# Designing a minibinder against orotidine 5'-phosphate decarboxylase

A protein surface rich in charged and polar groups is hard to bind: water already satisfies those groups, and a binder has to replace whatever interactions it displaces. That is the problem at this site on orotidine 5'-phosphate decarboxylase, an enzyme of pyrimidine biosynthesis. All structures and outcomes here are model predictions, not experimental results.

Target sequence: MFIDRLIESIQEKNNPTVVGLDPKIEYVPAFIKDKAFKEYGKNLKGASEAILSFNKMIIDSIYDEVPAVKPQLAYYEMYGIDGLIAFEETCKYAKGKGLIVIADGKRNDIGTTAEAYSKSFLGETEIDDGVKQKVFDVDALTVSPYLGIDGIKPFIQDCINFDKGIFVLVKTSNKSSGQLQDLVTEQCKSIYEVMAGYVHEWGKPLMGKYGYSSVGAVVGATYPNQAKLLRSIMKNAYILVPGYGAQGGTARDCANSFNRDGLGAIVNASRSVICAYKSETWKNEYTEEKFAEAARAEVLRMKEDLNAALGR

Starting binder: SRREERRRLRLELAVAQEEARALIREVQRKERNGDAEESIDAVADRLQEAQRKIDDIIEQLRKLD

In silico complex, binder last:
Amino acid sequence: MFIDRLIESIQEKNNPTVVGLDPKIEYVPAFIKDKAFKEYGKNLKGASEAILSFNKMIIDSIYDEVPAVKPQLAYYEMYGIDGLIAFEETCKYAKGKGLIVIADGKRNDIGTTAEAYSKSFLGETEIDDGVKQKVFDVDALTVSPYLGIDGIKPFIQDCINFDKGIFVLVKTSNKSSGQLQDLVTEQCKSIYEVMAGYVHEWGKPLMGKYGYSSVGAVVGATYPNQAKLLRSIMKNAYILVPGYGAQGGTARDCANSFNRDGLGAIVNASRSVICAYKSETWKNEYTEEKFAEAARAEVLRMKEDLNAALGR
Amino acid sequence: SRREERRRLRLELAVAQEEARALIREVQRKERNGDAEESIDAVADRLQEAQRKIDDIIEQLRKLD
């Protein structure tokens, strides 16, 4: 099952992290941009090729230390068709290096429309006469639960059929998350509490051999009591934790999303890793040409920081 | 009577809901003030108990319908 593959990779690498491949063009070193622009032009294709090259060099530098990468669709879709090609090639390259790929698409719909989104990322698309082809074929997808089980069930069916996973938004880390998610029901439970209960139930058909489900959740770490509560409600969900780093929660904050067995969460870092060569921590040790080595250094620092917070 | 029992349960529900909302506000206040984790946990535990009571009253009301 997807969740078993994820856990086994986490254990093999002793690292419960995911690297967010959320490239902004200003993160990309000039020598990479100059080459891509010379070959393809200063246009959408050139930018997308620069991003692809950047991603490949990051992946080459980190694949043996992290279990997973998480490319965020928005940073590719903003370049149109050329950007989607870069997204597809990034996913293929990461998978070829043995990484688990989590597409951060936050897809949301119902019925046959949700089925179409699921076929695009998780399942396969029928062409004609029983001929079927995979499209992006990632390992997992982030999804929004706003439309209820009607919007989740099609993704779950493909998770069953193709050994895939989903991460359902339960409590997001953004400033305005409370406008809806913190609203209190007549049961005096927040919306995020109610949603956590649904995710727990929805995950039951997809239990793996380590006691976790391929139906996971997205839960921010910045509110320790929320993280603890949600962990207790969703006993079997793997929790994708955004916000580790300079702006986000500490390793200690992230630890609240783990179970006592040292499992149950994966911690995401994006900018702090892929733009590490510009960070205060690494800018004096790594030149722009060594940006990928800086990313590796930050991955190793994050690995040690998180393992120390987990007491291992 | 069923009518009298329903009225009694609705009054109990309103009281329990007010108590739970007070506990929610208390958790929020403690979080804003940076109170000790154990102090926040204690109030959160009381809130969970209050939530279970509310669930029970709602179930009893459903059975009277």
């Amino acid at each position: 099952m997807f969740i078993d593959r994820l856990i086994e990779s986490i254990q093999e690498k002793n690292n419960p992290t995911v690297v967010g491949l959320d490239p902004k063009i200003e993160y990309v070193p000039a020598f990479i941009k100059d080459k891509a622009f010379k070959e393809y032009g200063k246009n959408l294709k050139g930018a997308s090729e620069a991003i692809l090259s950047f991603n490949k060099m990051i992946i080459d530098s980190i694949y043996d230390e992290v279990p997973a990468v998480k490319p965020q669709l928005a940073y590719y879709e903003m370049y149109g068709i050329d950007g989607l090609i870069a997204f597809e090639e990034t996913c293929k390259y990461a998978k070829g290096k043995g990484l688990i790929v989590i597409a951060d698409g936050k897809r949301n719909d119902i019925g046959t429309t949700a089925e179409a989104y699921s076929k695009s990322f998780l399942g396969e698309t029928e062409i004609d006469d029983g001929v079927k082809q995979k499209v992006f074929d990632v390992d997992a997808l982030t999804v929004s639960p706003y439309l209820g089980i009607d919007g989740i069930k099609p993704f779950i069916q493909d998770c069953i059929n193709f050994d895939k996973g989903i991460f359902v938004l339960v409590k997001t880390s953004n400033k305005s998350s409370g406008q809806l998610q913190d609203l209190v029901t007549e049961q005096c439970k927040s919306i995020y509490e109610v949603m956590a209960g649904y995710v727990h139930e929805w995950g039951k058909p997809l239990m793996g051999k380590y006691g976790y489900s391929s139906v996971g959740a997205v839960v921010g770490a910045t509110y320790p009591n929320q993280a603890k509560l949600l962990r207790s409600i969703m006993k079997n969900a793997y929790i994708l934790v955004p916000g580790y780093g300079a702006q986000g929660g500490t390793a200690r904050d992230c630890a609240n999303s783990f179970n006592r067995d040292g499992l149950g969460a994966i911690v995401n870092a994006s900018r702090s890793v892929i733009c590490a060569y510009k960070s205060e921590t690494w800018k004096n040790e790594y030149t722009e040409e060594k940006f990928a080595e800086a990313a590796r250094a930050e991955v190793l620092r994050m690995k040690e920081d998180l393992n120390a917070a987990l007491g291992r | 009577s069923r009518r009298e029992e329903r009225r009694r349960l609705r009054l109990e529900l309103a009281v329990a809901q007010e108590e739970a909302r007070a506990l929610i506000r208390e958790v929020q206040r403690k979080e804003r003030n940076g109170d000790a984790e154990e102090s926040i946990d204690a109030v959160a535990d009381r809130l969970q108990e209050a939530q279970r009571k509310i669930d029970d009253i709602i179930e009893q009301l459903r059975k009277l319908d």

The binder has 65 residues and two helices, and the model cannot initially place it on the target with confidence. Each design mutates the reference, meaning the best binder so far, and is compared with it.

## Design 1: I to N at position 40, Q to W at position 51

This design is a poorer predicted binder than the starting sequence, which remains the reference. Helix 2 trades a hydrophobic side chain for an amide, and an amide for a large ring. Neither version docks reliably, so contacts cannot explain the difference.

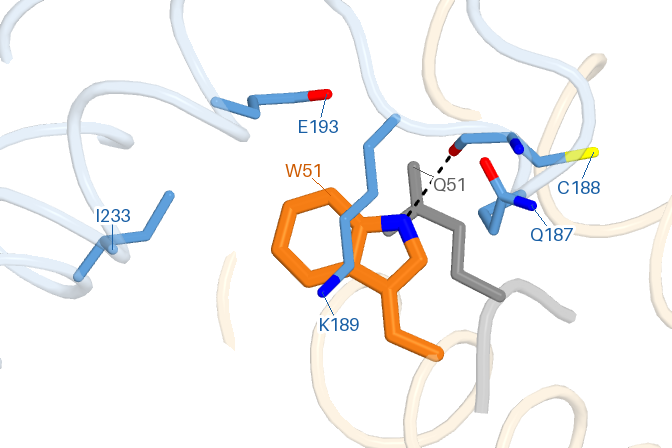
Q to W at position 51 with target Q187, C188, K189, E193 and I233; in close-ups the old side chain is gray, the new one orange and target residues blue. These views use one predicted model apiece and draw its polar contacts as dashes; the description keeps to bonds found in a majority of the models.

## Design 2: Q to N at position 17, Q to H at position 51

The pair also makes a poorer predicted binder and is dropped. It shortens an amide in helix 1 and puts an imidazole in helix 2, but the binder's placement is still too uncertain to interpret.

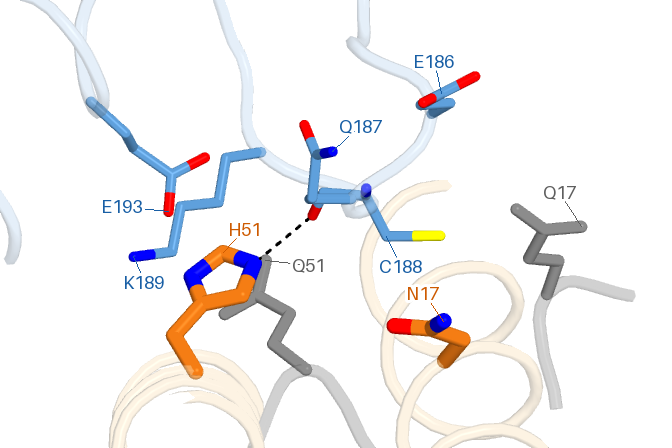
Q to H at position 51 and Q to N at position 17, with target E186, Q187, C188, K189 and E193.

## Design 3: E to R at position 31

Reversing this charge in helix 1 gives a poorer predicted binder, so E31 stays. There is no dependable docking to show why.

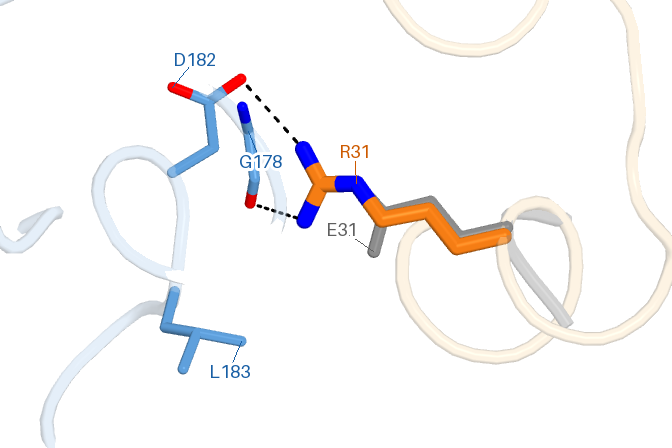
E to R at position 31, the old binder laid onto the new pose, with target G178, D182 and L183.

## Design 4: A to S at position 20, I to Q at position 40, D to S at position 41

The result is a poorer predicted binder, and the reference is unchanged. The mutations put neutral polar groups on both helices without settling the binder on the target, and their effects cannot be separated.

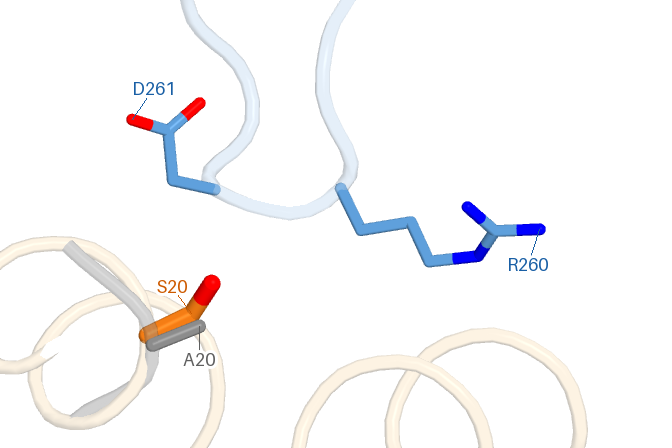
A to S at position 20, the old binder laid onto the new pose, with target R260 and D261.

## Design 5: I to F at position 58

This single mutation yields a better predicted binder and becomes the reference. The binder now has a defined placement, with F58 of helix 2 lying against target loop residues E186 and Q187. A broad ring plausibly covers the carbon portions of these polar side chains better than isoleucine can.

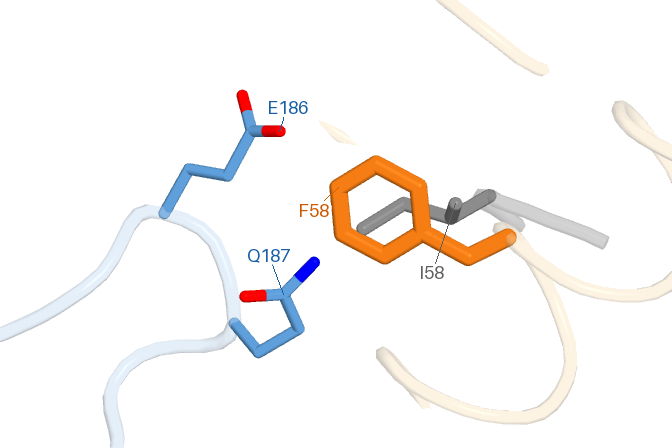
I to F at position 58, with target E186 and Q187.

## Design 6: E to Q at position 37

The Q37 design is a better predicted binder and is carried forward. In helix 2, a salt bridge from E37 to target K228 gives way to a hydrogen bond from Q37 to target N225, while binder I40 loses its packing on N225. An exposed salt bridge may be worth little here, although the contacts do not clearly account for the gain.

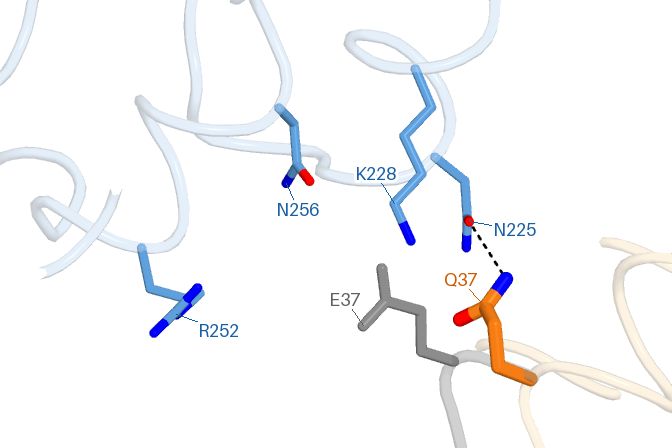
E to Q at position 37, with target N225, K228, R252 and N256.

## Design 7: A to G at position 20, E to I at position 31, Q to R at position 51

Together these make a better predicted binder, the new reference. R51 preserves the glutamine's hydrogen bond to the target C188 backbone and its packing on K189, and adds a salt bridge to target E193. Arginine suits this spot, being long, positive and able to donate hydrogen bonds. I31 packs on target Y223, whereas E31 lay against N225 and hydrogen-bonded to it. G20 only grazes target C188, where alanine packed.

Other binder residues change partners too. I24 moves from target C188 to K189, Q28 hydrogen-bonds to the target D182 backbone, and R32 meets target Y223. Binder Q17 and I54 lose their packing on target C188 and Q187, respectively. No mutation can be credited alone.

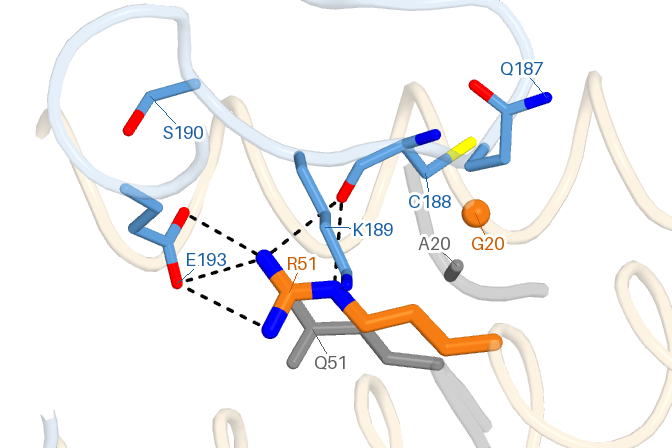
Q to R at position 51 and A to G at position 20, with target Q187, C188, K189, S190 and E193.

## Design 8: L to F at position 47, R to F at position 51

This is a far poorer predicted binder, and both mutations are discarded. The model no longer docks it confidently. Phenylalanine cannot supply R51's hydrogen bond or salt bridge, a likely cost, and extra bulk may also hurt where L47 only brushed target C188.

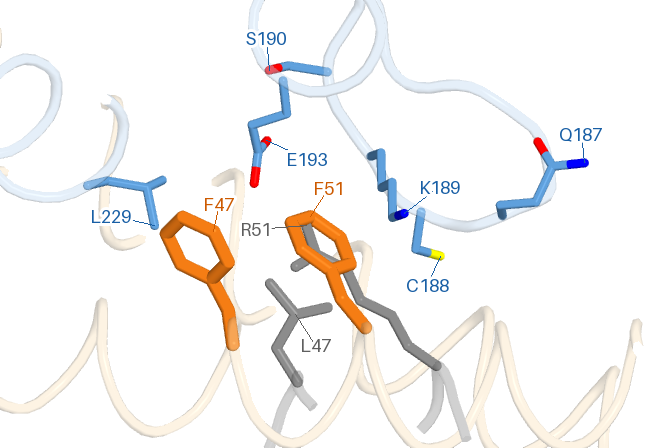
R to F at position 51 and L to F at position 47, with target Q187, C188, K189, S190, E193 and L229.

## Design 9: E to Q at position 12, Q to H at position 28, S to E at position 39

A far poorer predicted binder results, so the reference stands. Position 28 in helix 1 exchanges its hydrogen bond to the target D182 backbone for one to target Y192, and binder Q37 stops packing on target N225. Positions 12 and 39 make no lasting contact before or after. That points to the lost backbone bond, without isolating it.

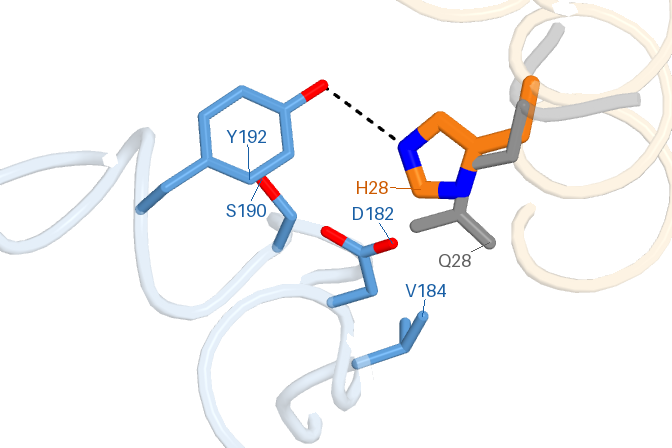
Q to H at position 28, with target D182, V184, S190 and Y192.

## Design 10: I to L at position 24

Leucine makes this a poorer predicted binder, and I24 is retained. From helix 1, isoleucine packs on target V184, K189 and S190. Leucine misses S190, and binder Q37 again comes off target N225. The two side chains are isomers, so the branch position probably matters for fitting this loop.

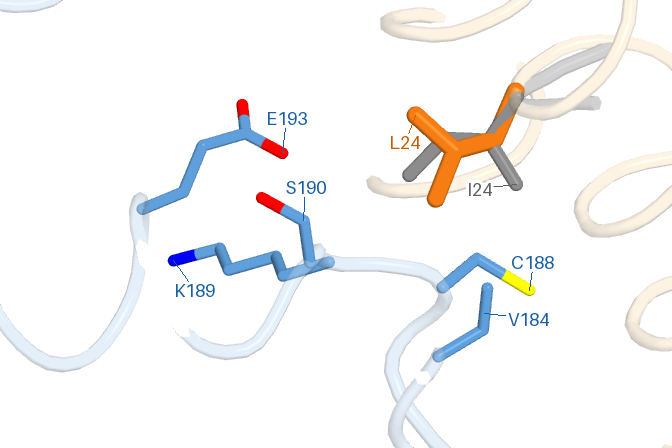
I to L at position 24, with target V184, C188, K189, S190 and E193.

## Design 11: I to E at position 31, Q to E at position 37, R to K at position 51

The combination is a poorer predicted binder and is not kept. K51 still pairs with target E193, but only packs on C188, losing the backbone hydrogen bond and the K189 contact. E31 stays against target Y223. Binder E37 and D41 both form salt bridges to target K228.

Binder I24 returns from target K189 to C188, I54 regains target Q187, and Q28 and R32 lose target D182 and Y223, respectively. Much of design 7's rearrangement is thus undone, and the added salt bridges apparently do not compensate.

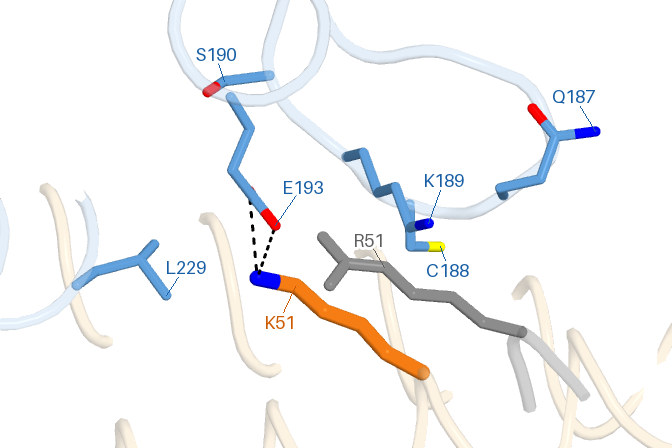
R to K at position 51, with target Q187, C188, K189, S190, E193 and L229.

## Design 12: R to Y at position 21, I to L at position 40

These mutations produce a better predicted binder, which takes over as the reference. R21 in helix 1 scarcely reached target C188, whereas Y21 packs on both V184 and C188. L40 rests on target N225 as I40 did, though binder Q37 loses its packing there. A ring covering this relatively nonpolar patch is the likelier contributor, but it is not tested alone.

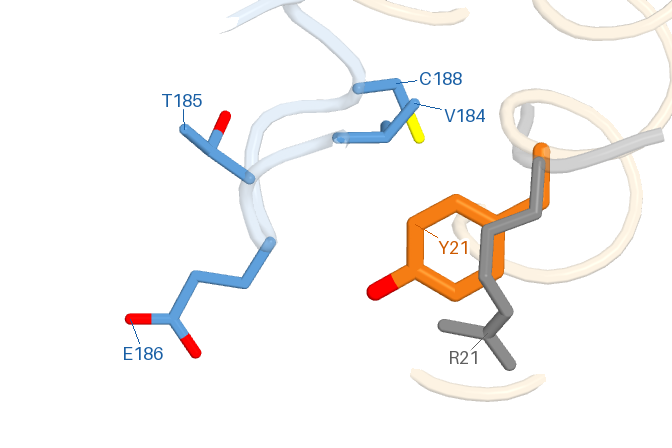
R to Y at position 21, with target V184, T185, E186 and C188.

## Design 13: R to Y at position 32, Q to E at position 37, E to A at position 59

This design is a better predicted binder, and all its mutations are kept. Y32 in helix 1 maintains arginine's packing on target Y223, adds packing on D182, and hydrogen-bonds to target D182 and Q226. Tyrosine offers both a flat face and a hydroxyl to this mixed surface. Binder I24 also picks up target S190.

E37 restores the salt bridge to target K228, which Q37 hardly touched, and position 59 has no persistent contact either way. Since glutamine is preferred at 37 in design 6, Y32 is the more plausible source of the gain.

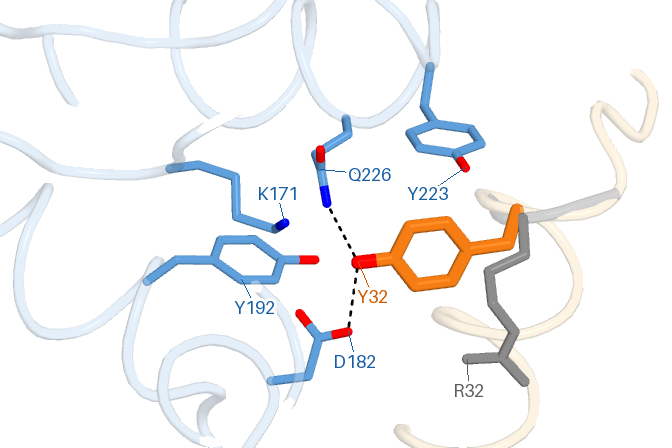
R to Y at position 32, with target K171, D182, Y192, Y223 and Q226.

## Design 14: I to L at position 31, L to R at position 47, F to L at position 58

The outcome is a far poorer predicted binder, leaving the reference in place. R47 bonds to the target C188 backbone and pairs with E193, while binder R51 loses those same interactions, suggesting that the arginines compete. L31 keeps target Q226 but exchanges Y223 for N225, and binder Y32 loses its hydrogen bond to Q226. L58 holds target Q187, now joined by binder I54, but misses E186. Any of these losses could contribute.

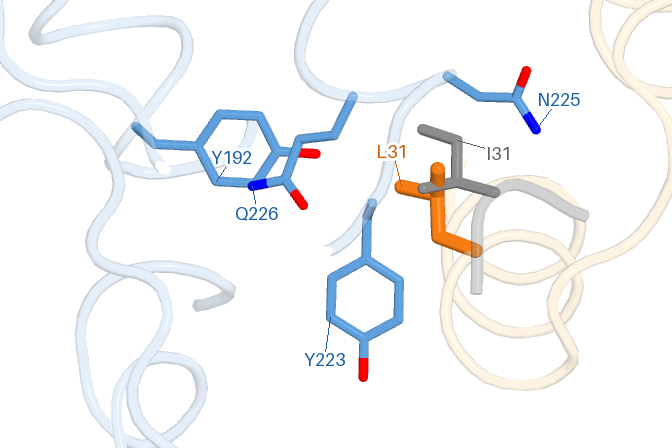
I to L at position 31, with target Y192, Y223, N225 and Q226.

## The final design

Design 13 is the best overall, a far better predicted binder than the start, with a confidently modelled interface.

Final binder: SRREERRRLRLELAVAQEEGYALIREVQRKIYNGDAEESLDAVADRLQEARRKIDDIFAQLRKLD

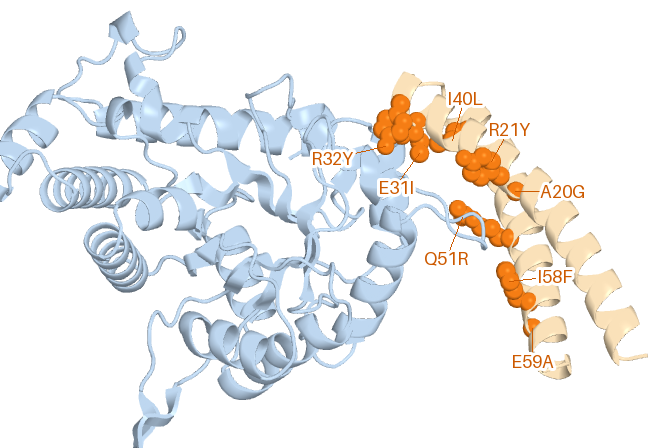
The whole final complex, with the target pale blue, the binder pale orange and side chains that differ from the start as orange spheres.

## What this target wants

Along the target stretch from D182 to S190, the predictions favor shaped packing and backbone hydrogen bonds. Binder Y21 covers target V184, I24 fits V184, K189 and S190, I54 rests on C188, and F58 spans E186 and Q187. Binder Q17, Q28 and R51 bond to the target backbone at E186, D182 and C188, respectively, with R51 also pairing with E193.

Around target Y223 to K228, they favor a branched hydrophobe at binder position 31 and tyrosine at 32. Binder L40 and the backbone of loop residue D35 engage target N225. Position 37 accepts Q or E, depending on context.

The predictions disfavor leucine at 24. With less certainty, because these come in combinations, they also disfavor replacing Q28, I31, R51 or F58, and putting F or R at 47. Only F58, I24 and the choice at 37 have single-mutation evidence in a docked binder.